The target is a putative pre-16S rRNA nuclease from Actinomycetota. The site was a patch where a helix lies beside a beta strand and nearby loops, and the binder was a nanobody, numbered here sequentially along its chain. All structures and binding effects below were computed, and none has been checked by experiment.

Target sequence: MTRALGVDLGSKRIGLAVSDRSGTIASPLSVLARSKSRRHDLAEIARIARDEEAEVIVVGLPLSMNGEHGAAAKAAVKEADRLATVVDVPVEMHDERLTTVTADRSMIEADMRAPERRKVVDKVAAAIMLQAWLDSRRARGAS

Starting nanobody: QVQLVESGGGLVQPGRSLRLSCAASGYISSNSEMAWYRQAPGKQRELVASISSSKVTFYADSVKGRFTISRDNGKNTVYLQMNSLKPEDTAVYYCNVEYGNYWGQGTQVTVSS

Predicted starting complex, target first:
Amino acid sequence: MTRALGVDLGSKRIGLAVSDRSGTIASPLSVLARSKSRRHDLAEIARIARDEEAEVIVVGLPLSMNGEHGAAAKAAVKEADRLATVVDVPVEMHDERLTTVTADRSMIEADMRAPERRKVVDKVAAAIMLQAWLDSRRARGAS
Amino acid sequence: QVQLVESGGGLVQPGRSLRLSCAASGYISSNSEMAWYRQAPGKQRELVASISSSKVTFYADSVKGRFTISRDNGKNTVYLQMNSLKPEDTAVYYCNVEYGNYWGQGTQVTVSS
């Protein structure tokens, strides 16, 4: 696998990131504002995945700190499950608990103005999550 | 109401492979999540891998690239392919359905030279 799309499922916004073709470096891509239609939002993610030629979609999994599926994690799995029905590539989740995502998000938010901060935070968070997944994949010796 | 039957555990040398299976009997919801947990002696039970009904997967970092979870929705069966086994993988492996609602009895995996 060489190209991955990272998805950070926020309540108001969806952050997107993409890897390079070698699957080495993740970069922020864009932010989708949540519409009134969950179906529409998932279709937009699917369209972007096709346009970016993603071979896998990686969705953040907000597990509780003790590693259990809290309400946020269960909701994320349910939405990722729905996404899997409208894409033709694998969907995998990645644990966000002990990555730098939360710490980096807080630091970024402290340094930026509110409206632009939200957009930057969401897509940078997606990129950090996707980068952690890529790094974990490389440690596995994945092809 | 749901019964889970695990199989495939055993004693193997480091670097070898095992494949675990867990068949669920009875009704499970169309949104069922299936998972493998493990518990080593003196440690708490930990999530190893999970798979949704639409085959969205999750892996603990300690097993990524070595283990592969899969499911056959027609047979209500979840599998765990465990490659490149290490002594640290020694544990009782439990099948789980619906976020802890249903548990199997466990199957022992021992990795030792």
């Amino acid at each position: 696998m060489t190209r991955a799309l990272g998805v950070d499922l926020g309540s108001k916004r969806i952050g997107l990131a993409v890897s390079d073709r070698s699957g080495t470096i993740a970069s922020p891509l864009s932010v989708l504002a949540r519409s009134k239609s969950r179906r529409h939002d998932l279709a937009e993610i699917a369209r972007i995945a096709r346009d970016e030629e993603a071979e896998v979609i990686v969705v953040g999994l907000p597990l509780s700190m003790n590693g259990e599926h809290g309400a946020a994690a269960k909701a994320a799995v349910k939405e990722a499950d729905r996404l899997a029905t409208v894409v033709d590539v694998p969907v995998e989740m990645h644990d966000e608990r002990l990555t730098t995502v939360t710490a980096d998000r807080s630091m970024i938010e402290a340094d930026m103005r509110a409206p632009e901060r939200r957009k930057v935070v969401d897509k940078v968070a997606a990129a950090i999550m996707l980068q952690a997944w890529l790094d974990s994949r490389r440690a596995r010796g994945a092809s | 109401q749901v019964q889970l039957v695990e199989s495939g555990g055993g004693l193997v040398q480091p670097g070898r492979s095992l494949r675990l299976s867990c068949a669920a009997s009875g009704y499970i919801s169309s949104n069922s999540e299936m998972a493998w947990y493990r518990q080593a002696p003196g440690k708490q039970r930990e999530l190893v891998a999970s798979i949704s009904s639409s085959k969205v997967t999750f892996y603990a970092d300690s097993v990524k690239g070595r283990f592969t979870i899969s499911r056959d929705n027609g047979k209500n069966t979840v599998y765990l392919q465990m490659n490149s086994l290490k002594p640290e993988d020694t544990a009782v492996y439990y099948c789980n359905v619906e976020y802890g609602n249903y548990w199997g009895q466990g199957t022992q995996v021992t990795v030792s030279s």

In the starting model, CDR2 made most of the contacts. Its S52, S53 and S54 hydrogen-bonded to D81 on the target helix, T57 paired backbone to backbone with the target strand, and V56 and F58 packed on either side of that pairing. Y99 in CDR3 and K64 in the framework added contacts farther out.

Applied to the starting design, S53->L was predicted to favor binding. The serine had hydrogen-bonded to target D81, whereas leucine only grazed it. That bond was evidently dispensable, perhaps because two other serines already served the carboxylate, but the contacts did not explain the gain. L53 was carried forward.

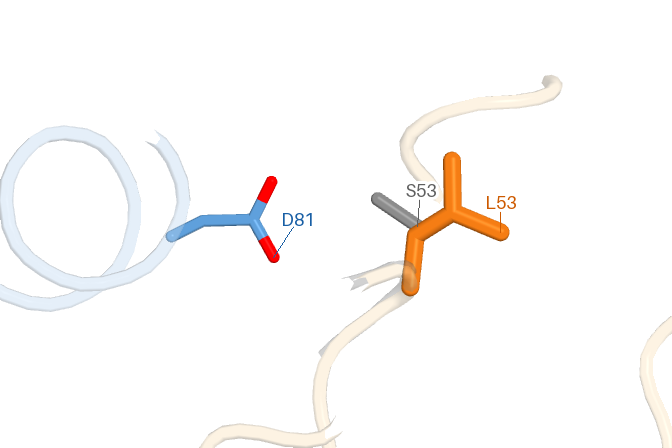
S53->L beside target D81, with the old side chain in gray, the new one in orange and the target in blue. These views use one predicted model apiece and draw its polar contacts as dashes; the text goes by what most predictions agree on, which may be fewer bonds.

The short version for L53->V/K55->R: likely no change in predicted binding. Before and after, position 53 only brushed target D81, and position 55 brushed D81 and V91. Conservative swaps at such marginal positions probably had little to act on, and neither was kept.

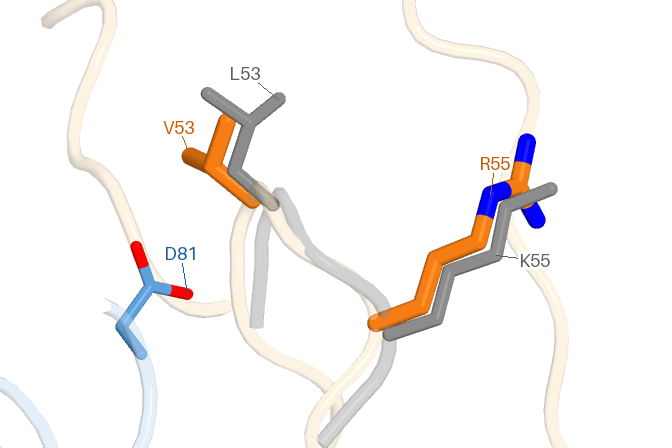
L53->V/K55->R near target D81.

The N31->D variant was expected to bind far more weakly than the best design so far. N31, in CDR1, had no stable contact with the target, yet with aspartate there the nanobody could not be placed reliably. The contacts offered no explanation, and N31 stayed.

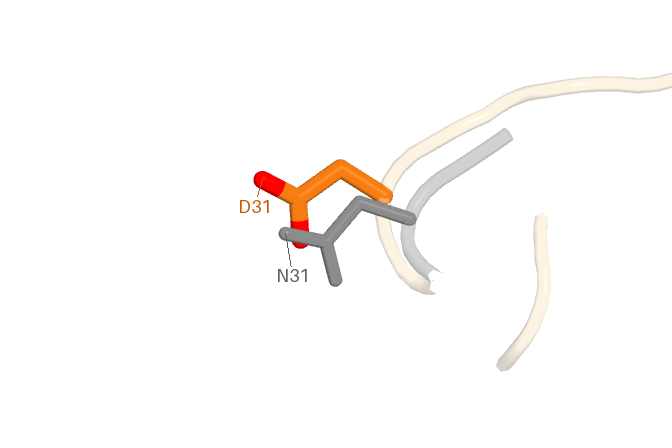
N31->D overlaid on the earlier pose, with no target residue close enough to draw.

Applied to the best design so far, L53->I came out neutral for predicted binding. Isoleucine skimmed target D81 just as leucine had, suggesting that the exact shape of this aliphatic side chain mattered little. Leucine remained.

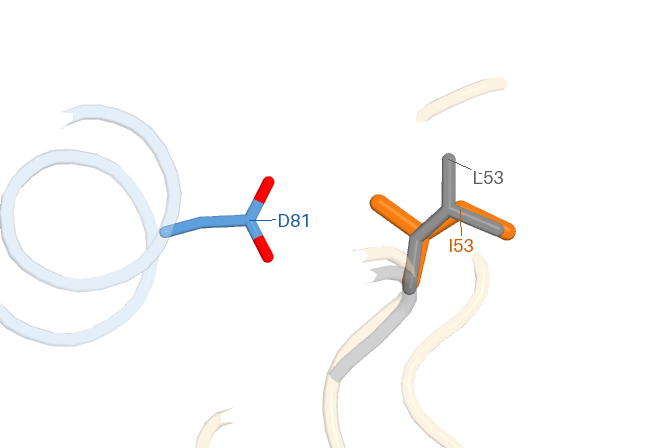
L53->I next to target D81.

The short version for S54->H: better predicted binding. Histidine preserved both the backbone and side-chain hydrogen bonds to target D81, still packed against it, and also reached T85, one helical turn along. The ring plausibly added contact surface without giving up a polar partner for the carboxylate. H54 joined the design.

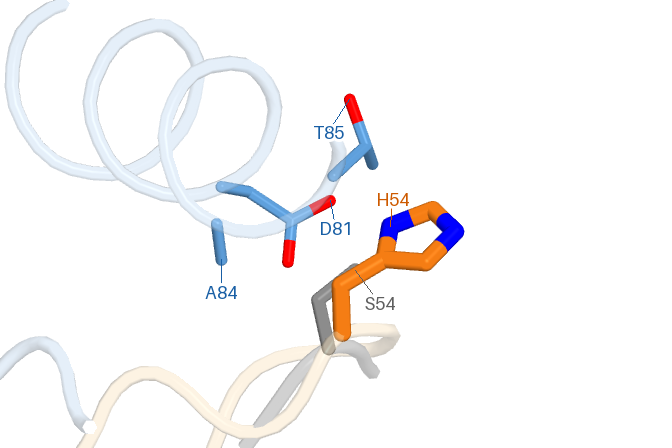
S54->H with target D81, A84 and T85.

The L53->G/H54->E/V56->G/Y99->G variant was expected to bind much more weakly, and it had no dependable pose. The glycines removed the side chains that V56 had packed on target A80, D81, V91 and M93, and Y99 on H69 and K74, while glutamate put a negative charge beside D81. Several of these mutations could have hurt, and all were discarded.

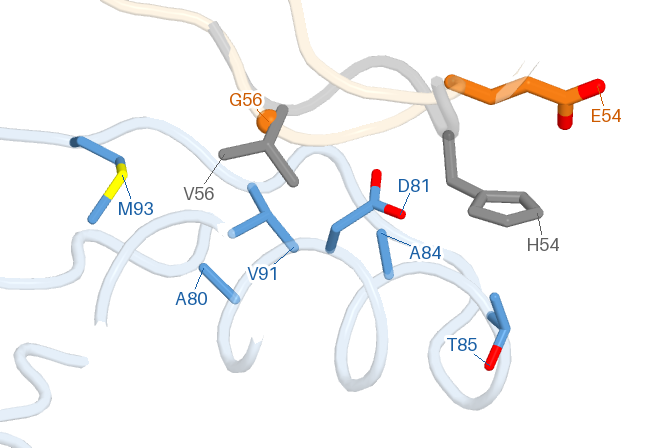
H54->E and V56->G overlaid on the earlier pose, with target A80, D81, A84, T85, V91 and M93.

Applied to the best design so far, S52->H/L53->H strongly disfavored binding in the model, leaving no trustworthy complex. S52 had hydrogen-bonded to and packed on target D81, while L53 hardly reached it. A ring may have been too large for the serine's place, although this step could not separate the two mutations. Both were dropped.

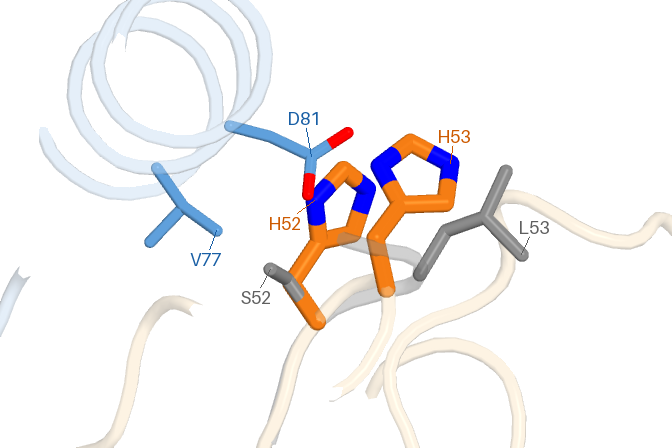
S52->H/L53->H overlaid on the earlier pose, near target V77 and D81.

The short version for N31->D/S32->A/T57->S/Y59->H: improved predicted binding. Positions 31 and 32 made no lasting target contact before or after. S57 kept the backbone hydrogen bonding to target M93 but lost that to V91, and H59 gave up the tyrosine's faint touch on E92. Nothing there explained the gain or singled out one mutation. Notably, N31->D had been very damaging alone, so its effect seemed to depend on the surrounding sequence. All four were carried forward.

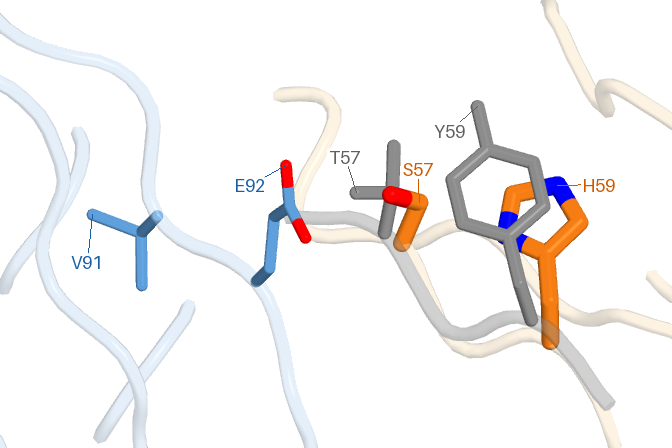
T57->S and Y59->H near target V91 and E92.

The E33->V/H54->R/V56->L/F58->Y variant was expected to bind far less well than the best design so far, and no reliable pose emerged. E33 had only grazed target H69 and V77, but the other three were central: H54 on D81 and T85, V56 on A80, V91 and M93, and F58 on L61, L63 and M93 through D95. Enlarging all three may have crowded the interface. The set was not kept.

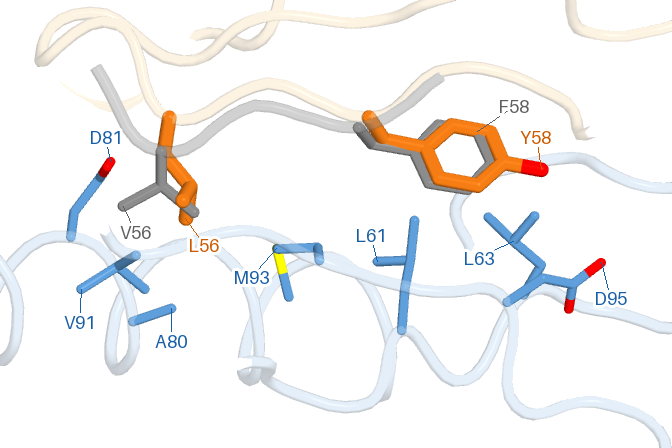
V56->L and F58->Y with target L61, L63, A80, D81, V91, M93 and D95.

Applied to the best design so far, V56->I/S57->R/F58->Y/Y99->V was predicted to disfavor binding heavily. This step altered the residue paired with target M93, both of its packing neighbors, and the tyrosine resting on H69 and K74. With no credible pose to inspect, the loss could not be pinned on any one mutation, and the design stayed as it was.

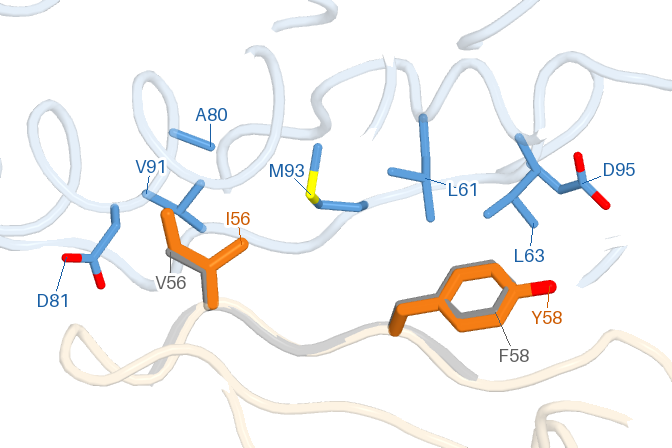
V56->I and F58->Y overlaid on the earlier pose, with target L61, L63, A80, D81, V91, M93 and D95.

The short version for Y99->Q: worse predicted binding. Tyrosine had packed on target H69 and K74, whereas glutamine merely brushed K78. Binder E33 picked up packing on V77, but that did not compensate. A broad aromatic face probably suited the histidine ring and the lysine's hydrocarbon stem better than a flexible amide did. Y99 stayed.

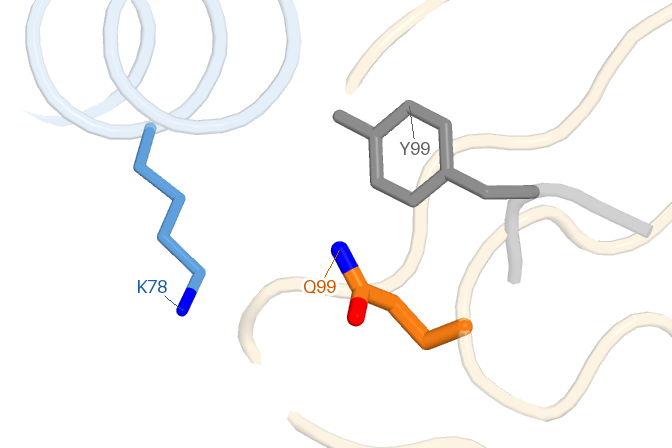
Y99->Q near target K78, with the old binder overlaid on the new pose.

The S50->I/F58->Y variant was expected to bind more weakly than the best design so far. I50, in CDR2, packed on target H69, which serine had only skimmed, and Y58 kept the phenylalanine's contacts except H94. Elsewhere, binder D31 formed a salt bridge with K78, and binder E33 hydrogen-bonded to H69 and packed on V77. However, Y99 lost both H69 and K74, so the new contacts may have come at the expense of more useful ones. Neither mutation was adopted.

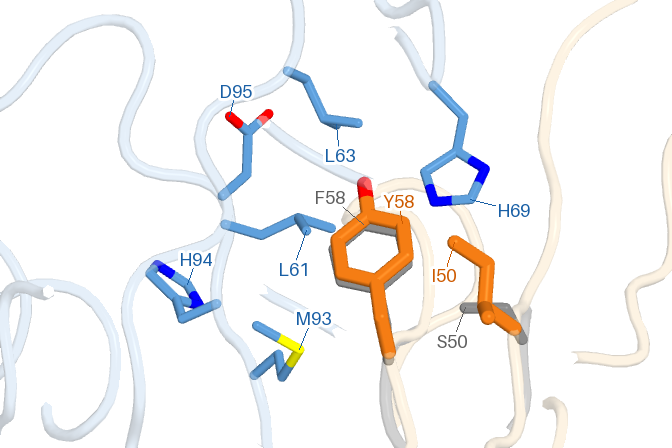
S50->I/F58->Y with target L61, L63, H69, M93, H94 and D95.

Applied to the best design so far, F58->A/Y99->H sharply disfavored predicted binding, and the nanobody's placement became uncertain. Alanine removed the ring that had covered target L61, L63 and M93 through D95, while histidine offered H69 and K74 a smaller ring than tyrosine. Shrinking both aromatics presumably cost too much packing, and the pair was set aside.

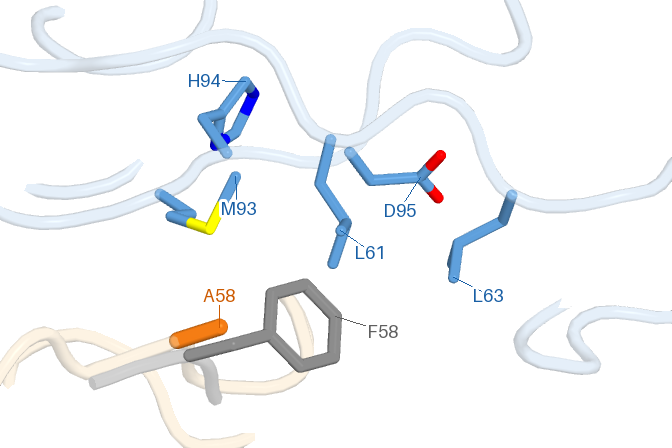
F58->A with target L61, L63, M93, H94 and D95.

The short version for V56->I: far worse predicted binding, with no dependable pose. Valine had sat between A80 on the target helix and V91 and M93 on the strand. Isoleucine adds just one methylene, so this space appeared to be very tight. That reading also fitted the earlier variants carrying leucine or isoleucine here. V56 was retained.

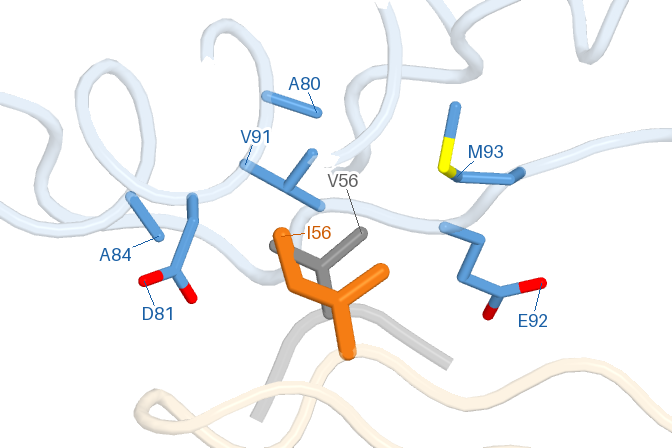
V56->I among target A80, D81, A84, V91, E92 and M93.

The F58->Y/Y99->A variant was expected to bind less well than the best design so far. Y58 again lacked the contact with target H94, and A99 made no consistent contact in place of the tyrosine's two. The salt bridge from binder D31 to K78 returned, as did binder E33's contacts with H69 and V77, apparently without making up for the lost packing. Both mutations were left out.

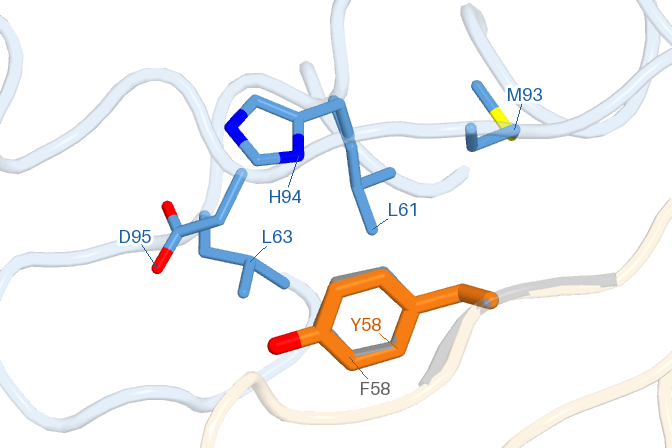
F58->Y with target L61, L63, M93, H94 and D95.

Applied alone to the best design so far, F58->Y was predicted to disfavor binding. Tyrosine still packed on target L61, M93 and D95 but lost L63 and H94, and the salt bridge from binder D31 to K78 appeared once more. The added hydroxyl probably fitted poorly on a largely hydrophobic patch bordered by an aspartate, and it may have contributed to the earlier losses with Y58. Phenylalanine stayed.

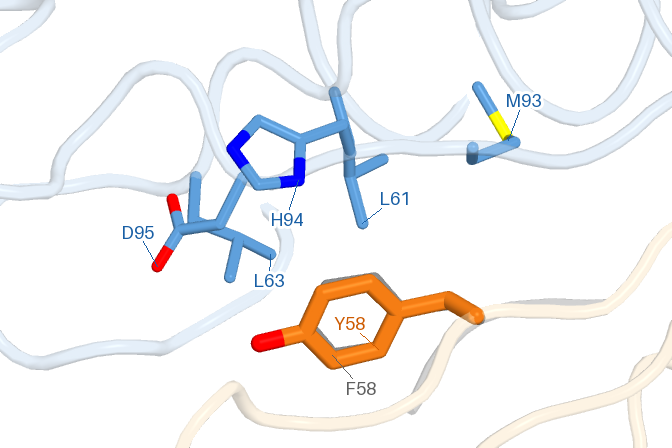
The single mutation F58->Y against target L61, L63, M93, H94 and D95.

The short version for H54->E/F58->Y: much worse predicted binding, and no reliable complex. Since F58->Y alone had done less harm and kept a pose, the extra damage pointed to E54. It replaced a hydrogen-bond partner of target D81 with a second carboxylate, which would be expected to repel it. Neither mutation was kept.

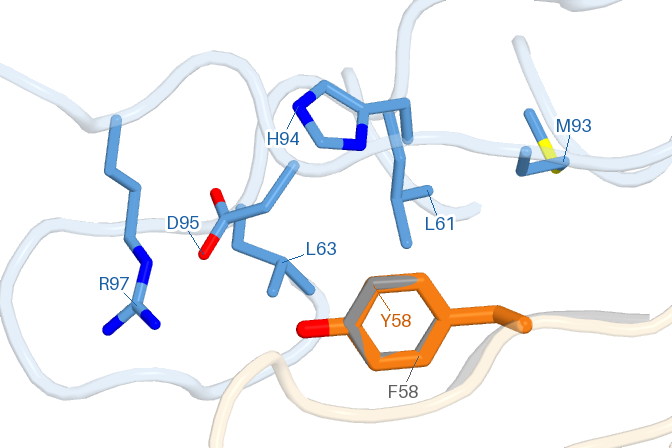
F58->Y overlaid on the earlier pose, with target L61, L63, M93, H94, D95 and R97.

The E33->L/E98->D variant was expected to bind more strongly than the best design so far. In CDR1, E33 had only grazed target H69 and V77, whereas leucine packed on H69. Position 98, in CDR3, had no persistent target contact with either acid. Nonpolar packing on the histidine ring was a plausible source of the gain, though neither mutation was tried alone. Both were kept.

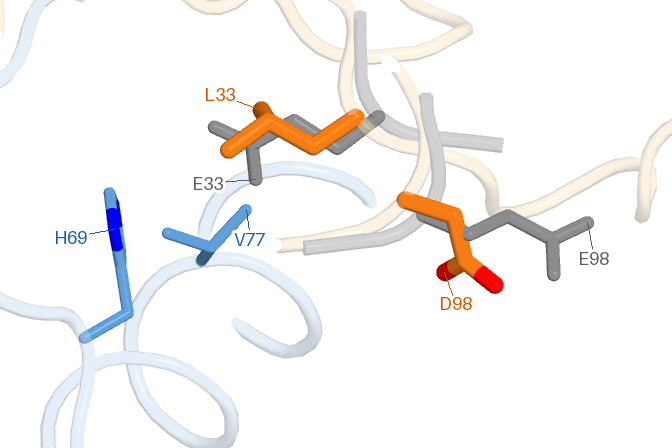
E33->L/E98->D near target H69 and V77.

That left the overall best design, carrying N31->D/S32->A/E33->L/S53->L/S54->H/T57->S/Y59->H/E98->D. It was predicted to bind far better than the starting nanobody, and its interface was modelled with confidence.

Final nanobody: QVQLVESGGGLVQPGRSLRLSCAASGYISSDALMAWYRQAPGKQRELVASISLHKVSFHADSVKGRFTISRDNGKNTVYLQMNSLKPEDTAVYYCNVDYGNYWGQGTQVTVSS

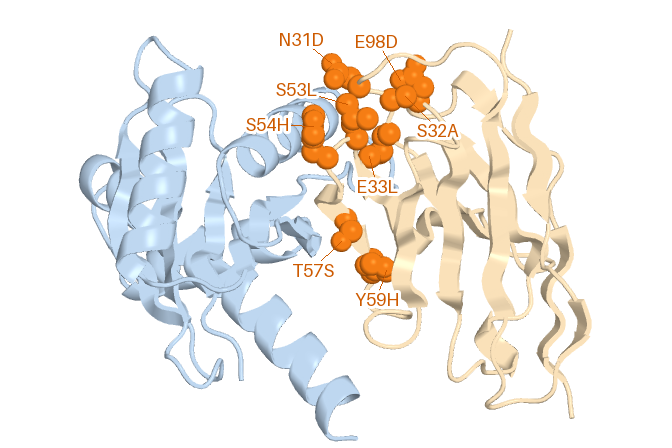
The whole final complex, with the target in pale blue, the binder in pale orange and the side chains that differ from the start as orange spheres.

Taken together, the predictions favored a binder anchored through CDR2. Target D81 wanted hydrogen-bond partners, with serine at binder position 52 and a histidine at 54 that also reached T85. Position 53 accepted leucine, isoleucine or valine. Along the target strand, the preferred arrangement was valine at 56 against A80, V91 and M93, backbone pairing from 57 to M93, and phenylalanine at 58 over L61 and M93 through D95. Around that core, the best model had Y99 on target H69 and K74, and L33 on H69. Framework K64, never varied, hydrogen-bonded to target H94 and packed on R140.

The predictions argued against an acid at 54, anything larger than valine at 56, tyrosine at 58 and giving up the tyrosine at 99. More tentatively, because those mutations came in combinations, they also disfavored bulk at 52 and stripping the side chain from 56 or 58. A salt bridge to target K78 never made up for lost packing in these models.